Q: The site on this Nitrospirota globin mixes charged helix surfaces with a proline-bearing loop. How can an antibody Fv accommodate both?

Target: MSDVLKSFQRVRHQGLAEKFYEALLQADPRIKMMFKNTNFERQRELFVHGVLMLIEYANGKTLGEMAIKRLGELHSRRKMSVPPDLYPIWVNCLVETLAKLDPEFSPALDRQWRETLQKGLDVMTRMY

Starting heavy and light chains, each numbered sequentially: VH: EVQLQESGPSLVKPSQTLSLTCSVTGDSVSSLKWSWIRKFPGNKLEYMGYIDDDGDTFYHPSLKSRISITRDTSKNQYYLQLNSVTTEDTATYYCASSNGEVWGAGTTVTVSS VL: DIVLTQSPATLSVTPGDSVSLSCRASQSVDKFLHWYQQKSHESPRLLIKYATILASGIPSRFSGSGSGTDFTLSINSVETEDFGMYFCQQSYEEPRTFGGGTKLEIK

A: It must pair charges while covering nonpolar surface. The structures and binding effects here come from computation, not measurement.

Q: Taking the start as the reference, what about heavy aspartate 54 to tyrosine, with light aspartate 30 to arginine, lysine 31 to arginine and lysine 49 to valine?

A: The modelled interface deteriorates sharply, leaving no reliable pose. In the reference, heavy Asp54 pairs with target Lys6, light Lys31 pairs with target Asp110, and light Lys49 hydrogen-bonds to target Lys100's backbone. Tyrosine and valine cannot replace those interactions, though no single mutation can be blamed.

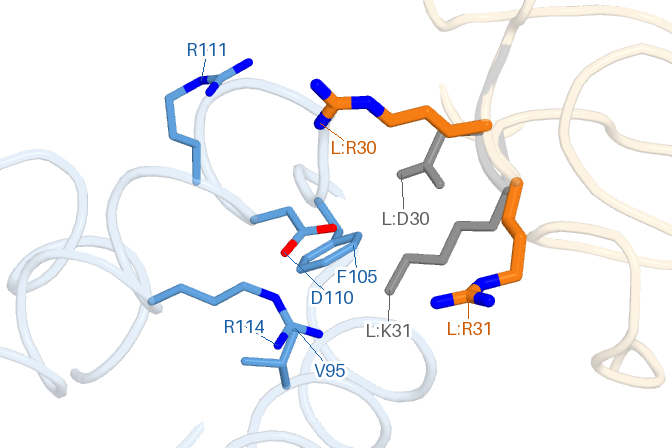
Light arginines 30 and 31 overlaid on the reference pose near target Asp110 and Arg114, with old side chains gray, new ones orange and target residues blue. Only one of the repeated predictions is pictured each time, with dashes for its possible hydrogen bonds; the text counts only contacts that most of the models share.

Q: Heavy serine 31 to phenylalanine, with light aspartate 30 to tyrosine, phenylalanine 32 to methionine and serine 91 to methionine?

A: This mutant is far less likely to bind, by the model, and its placement is uncertain. Both serines only graze the target, but light Phe32 covers target Phe105, Ser106, Pro107 and Asp110. Losing that ring may contribute.

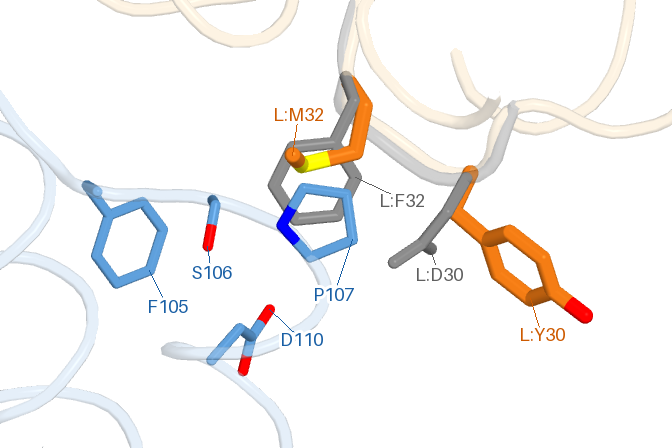
Light Met32 and Tyr30 overlaid on the reference pose near target Pro107 and Asp110.

Q: Heavy lysine 33 to arginine and aspartate 56 to asparagine, with light serine 91 to tyrosine and tyrosine 92 to isoleucine?

A: The modelled interface improves, making this the reference. Light Tyr91 takes over packing against target Pro107 from position 92, and aromatic rings suit proline's face. Heavy Arg33 keeps the backbone hydrogen bond to target Glu104 but not lysine's salt bridge, and heavy Asp54's bridge also goes. Credit cannot be apportioned.

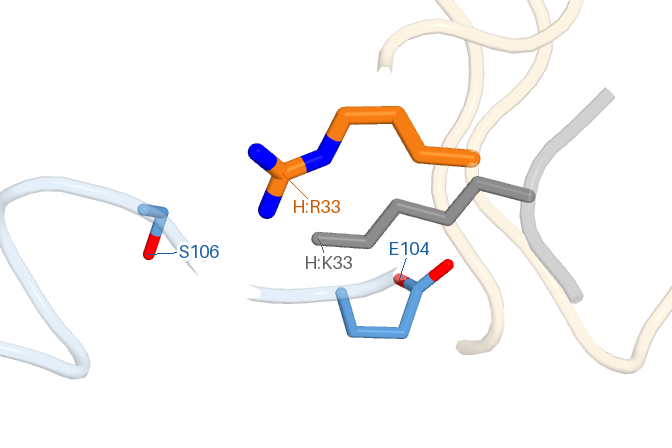
Heavy lysine 33 to arginine, beside target Glu104 and Ser106.

Q: Heavy arginine 33 to tyrosine and asparagine 99 to threonine, with light lysine 49 to isoleucine and isoleucine 53 to leucine?

A: Binding becomes much less likely, by the model, with no dependable pose. The replaced heavy residues meet target Pro103 and Glu104, and the light ones meet target Lys100, so both areas may be disturbed.

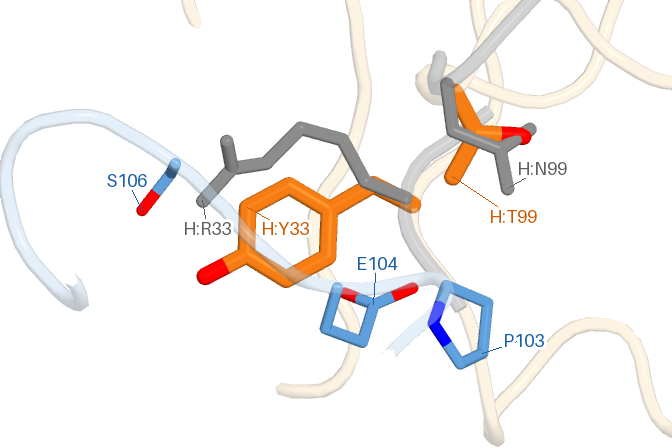
Heavy Tyr33 and Thr99 overlaid on the reference pose near target Pro103 and Glu104.

Q: Light phenylalanine 32 to leucine alone?

A: The modelled interface deteriorates severely, and the pose becomes uncertain. Leucine is also hydrophobic, so this CDR-L1 position probably needs the broad, flat ring to cover target Phe105, Pro107 and Asp110.

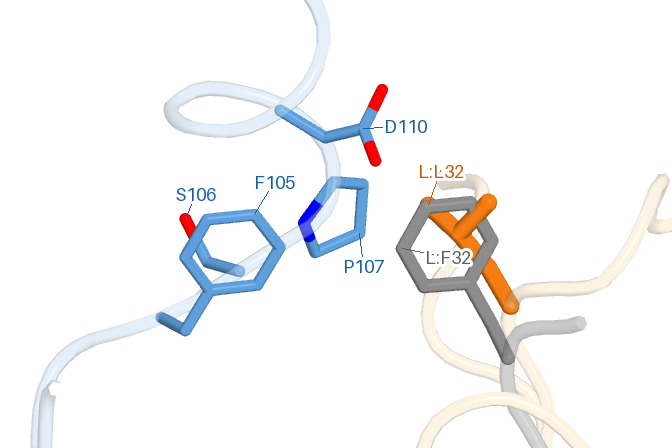
Light phenylalanine 32 to leucine, beside target Phe105, Pro107 and Asp110.

Q: Heavy asparagine 56 to aspartate, with light leucine 54 to arginine, tyrosine 91 to serine and isoleucine 92 to tyrosine?

A: It is less likely to bind, by the model, although salt bridges to target Lys6 and Asp110 return. Heavy 56 and light 54 make no lasting contact. Packing on target Pro107 shifts back to light 92, hinting that 91 holds the ring better.

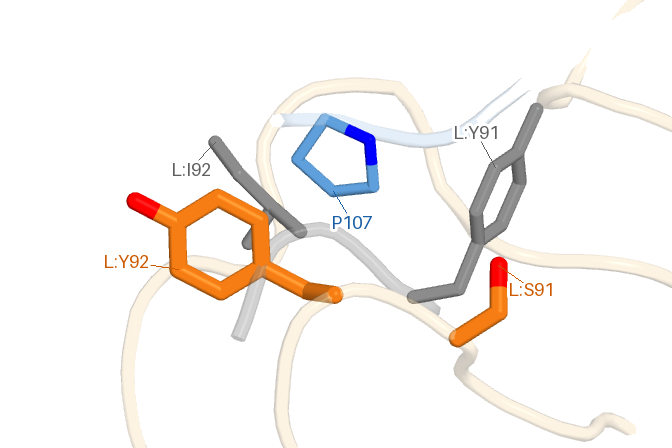
Light tyrosine 91 to serine and isoleucine 92 to tyrosine, beside target Pro107.

Q: Light alanine 55 to glutamate?

A: Here the modelled interface improves greatly, and this becomes the reference. Neither residue steadily touches the target, so the effect seems indirect. Heavy Asp53 gains a salt bridge with target Lys6, and heavy Asn99 trades packing on target Pro103 for a hydrogen bond to target Phe105's backbone.

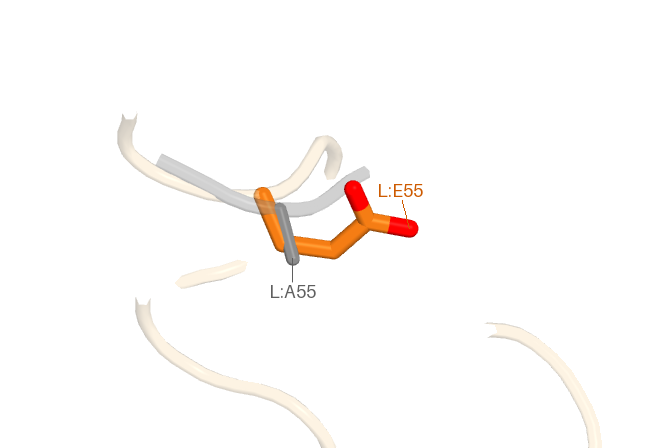
Light alanine 55 to glutamate, with no target residue close enough to draw.

Q: Heavy arginine 33 to leucine and aspartate 54 to leucine, with light isoleucine 53 to threonine and tyrosine 91 to leucine?

A: The model finds it far less likely to bind and cannot place it reliably. Possible causes include losing the ring on target Pro107, shrinking the contact with target Ala99 and Lys100, and putting leucines near charged residues.

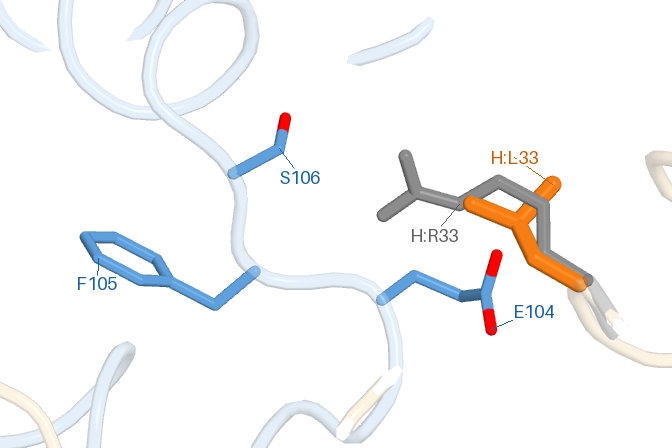
Heavy Leu33 overlaid on the reference pose near target Glu104.

Q: Heavy aspartate 53 to isoleucine?

A: The modelled interface deteriorates badly, without a trustworthy pose. Isoleucine cannot form aspartate's salt bridge with target Lys6, and its branched, nonpolar bulk may fit poorly in this polar spot.

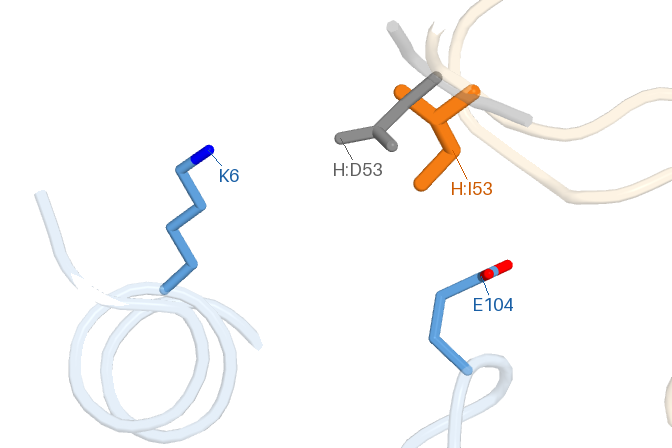
Heavy aspartate 53 to isoleucine, near target Lys6 and Glu104.

Q: Heavy arginine 33 to lysine?

A: Despite the conserved charge, it is much less likely to bind, by the model. The backbone hydrogen bond to target Glu104 disappears, as does heavy Asn99's bond to target Phe105. Backbone positioning seems to matter more than charge.

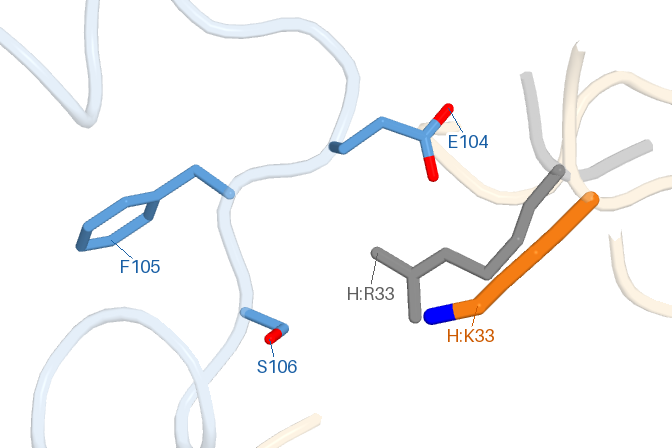
Heavy arginine 33 to lysine, beside target Glu104 and Phe105.

Q: Light isoleucine 53 to leucine?

A: The modelled interface is essentially unchanged, so the reference stays. Leucine offers similar bulk against target Ala99 and Lys100, though light Phe32 slips off target Phe105.

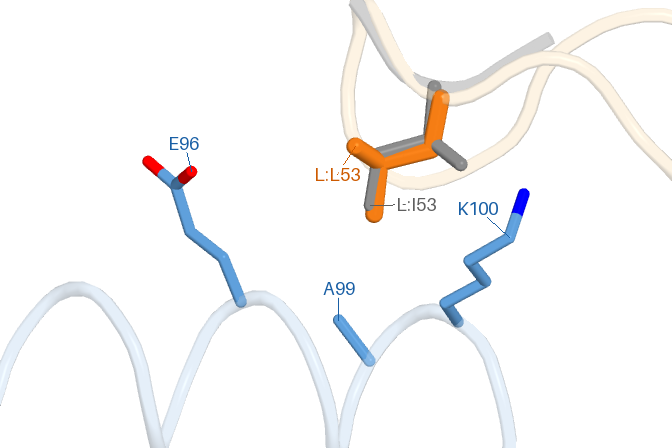
Light isoleucine 53 to leucine, beside target Ala99 and Lys100.

Q: Heavy arginine 33 to glycine, aspartate 53 to serine, asparagine 99 to tyrosine and glutamate 101 to phenylalanine?

A: This mutant is more likely to bind, by the model, and becomes the reference. In CDR-H3, Tyr99 swaps hydrogen bonds for packing on target Glu104 and Ser106, while Phe101 covers target Pro103, which glutamate only brushed. Heavy Gly33 keeps the backbone bond to Glu104 without a side chain. Heavy Ser53 gives up the bridge to target Lys6, so that pairing is dispensable here. The rings plausibly help, but neither is tested alone.

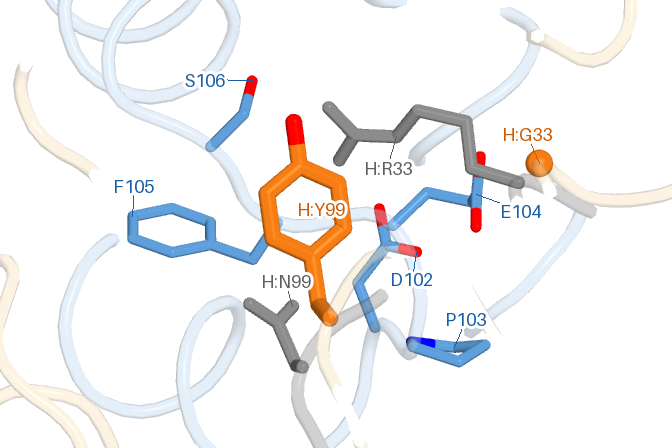
Heavy asparagine 99 to tyrosine and arginine 33 to glycine, beside target Glu104 and Ser106.

Q: Heavy leucine 32 to proline, with light phenylalanine 32 to proline, tyrosine 50 to aspartate and tyrosine 91 to asparagine?

A: The modelled interface deteriorates drastically, and no clear pose emerges. The light chain loses rings lying against target Ala99, Phe105 and Pro107. Its new aspartate may also repel target Glu96, and prolines may distort the loops.

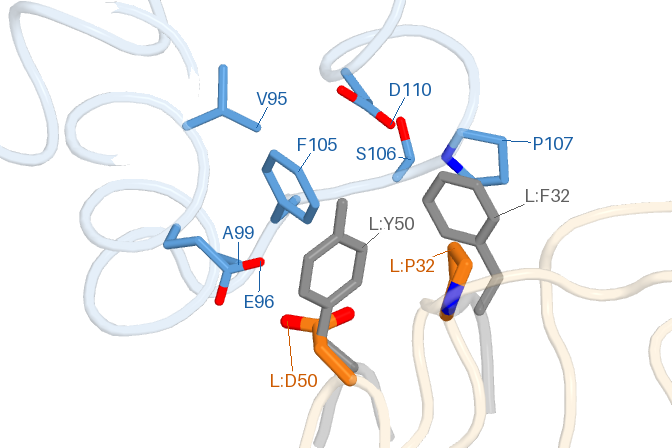
Light Asp50 and Pro32 overlaid on the reference pose near target Glu96, Phe105 and Pro107.

Q: Heavy leucine 32 to tryptophan and tyrosine 99 to glutamine, with light threonine 52 to serine and isoleucine 53 to valine?

A: By the model, binding is far less likely. Heavy Trp32 still covers target Pro103 and Glu104, but heavy Gln99 exchanges packing for a hydrogen bond to target Phe105's backbone. Light Val53 misses target Ala99, and light Phe32 leaves target Ser106. Thinner packing may explain the loss.

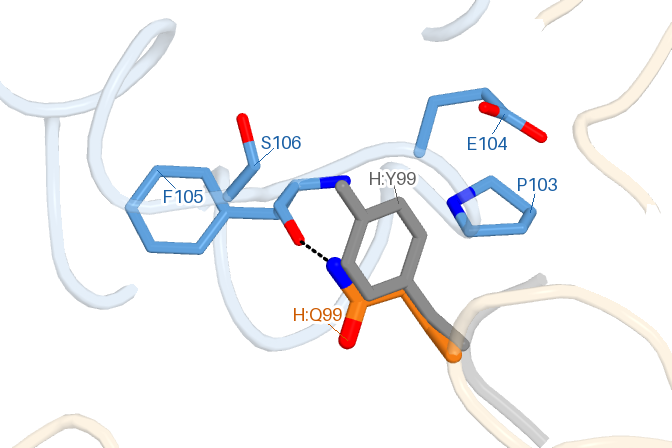
Heavy tyrosine 99 to glutamine, beside target Glu104, Phe105 and Ser106.

Q: Which design is best overall?

A: The reference carrying heavy Gly33, Ser53, Asn56, Tyr99 and Phe101, with light Glu55, Tyr91 and Ile92. It is far more likely to bind than the start, by the model.

Final sequences: VH: EVQLQESGPSLVKPSQTLSLTCSVTGDSVSSLGWSWIRKFPGNKLEYMGYIDSDGNTFYHPSLKSRISITRDTSKNQYYLQLNSVTTEDTATYYCASSYGFVWGAGTTVTVSS VL: DIVLTQSPATLSVTPGDSVSLSCRASQSVDKFLHWYQQKSHESPRLLIKYATILESGIPSRFSGSGSGTDFTLSINSVETEDFGMYFCQQYIEEPRTFGGGTKLEIK

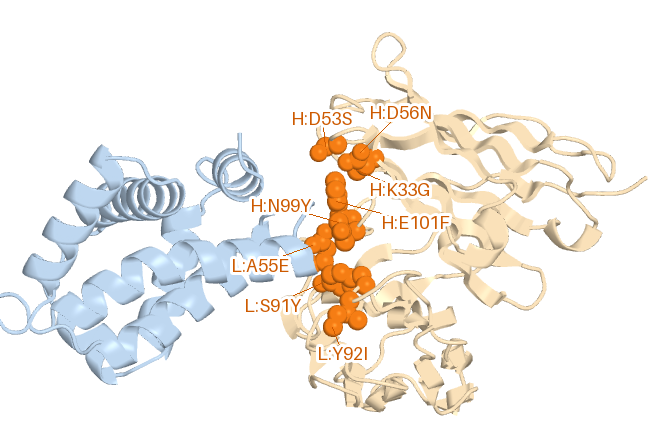
The final complex, with the target pale blue, the binder pale orange and side chains differing from the start as orange spheres.

Q: What does this target want from a binder?

A: The predictions favor aromatic cover from target Pro103 through Pro107, supplied by heavy Tyr99 and Phe101 and light Phe32, Tyr50 and Tyr91. They also favor leucine at heavy 32, a backbone hydrogen bond from heavy 33 to target Glu104, isoleucine or leucine at light 53, and glutamate at light 55. Light Lys49 bonds to target Lys100's backbone, while heavy Asp54 and light Lys31 pair with target Lys6 and Glu96, though none is tested alone. The predictions discourage removing light Phe32's ring, placing isoleucine at heavy 53, or treating lysine and arginine as interchangeable at heavy 33.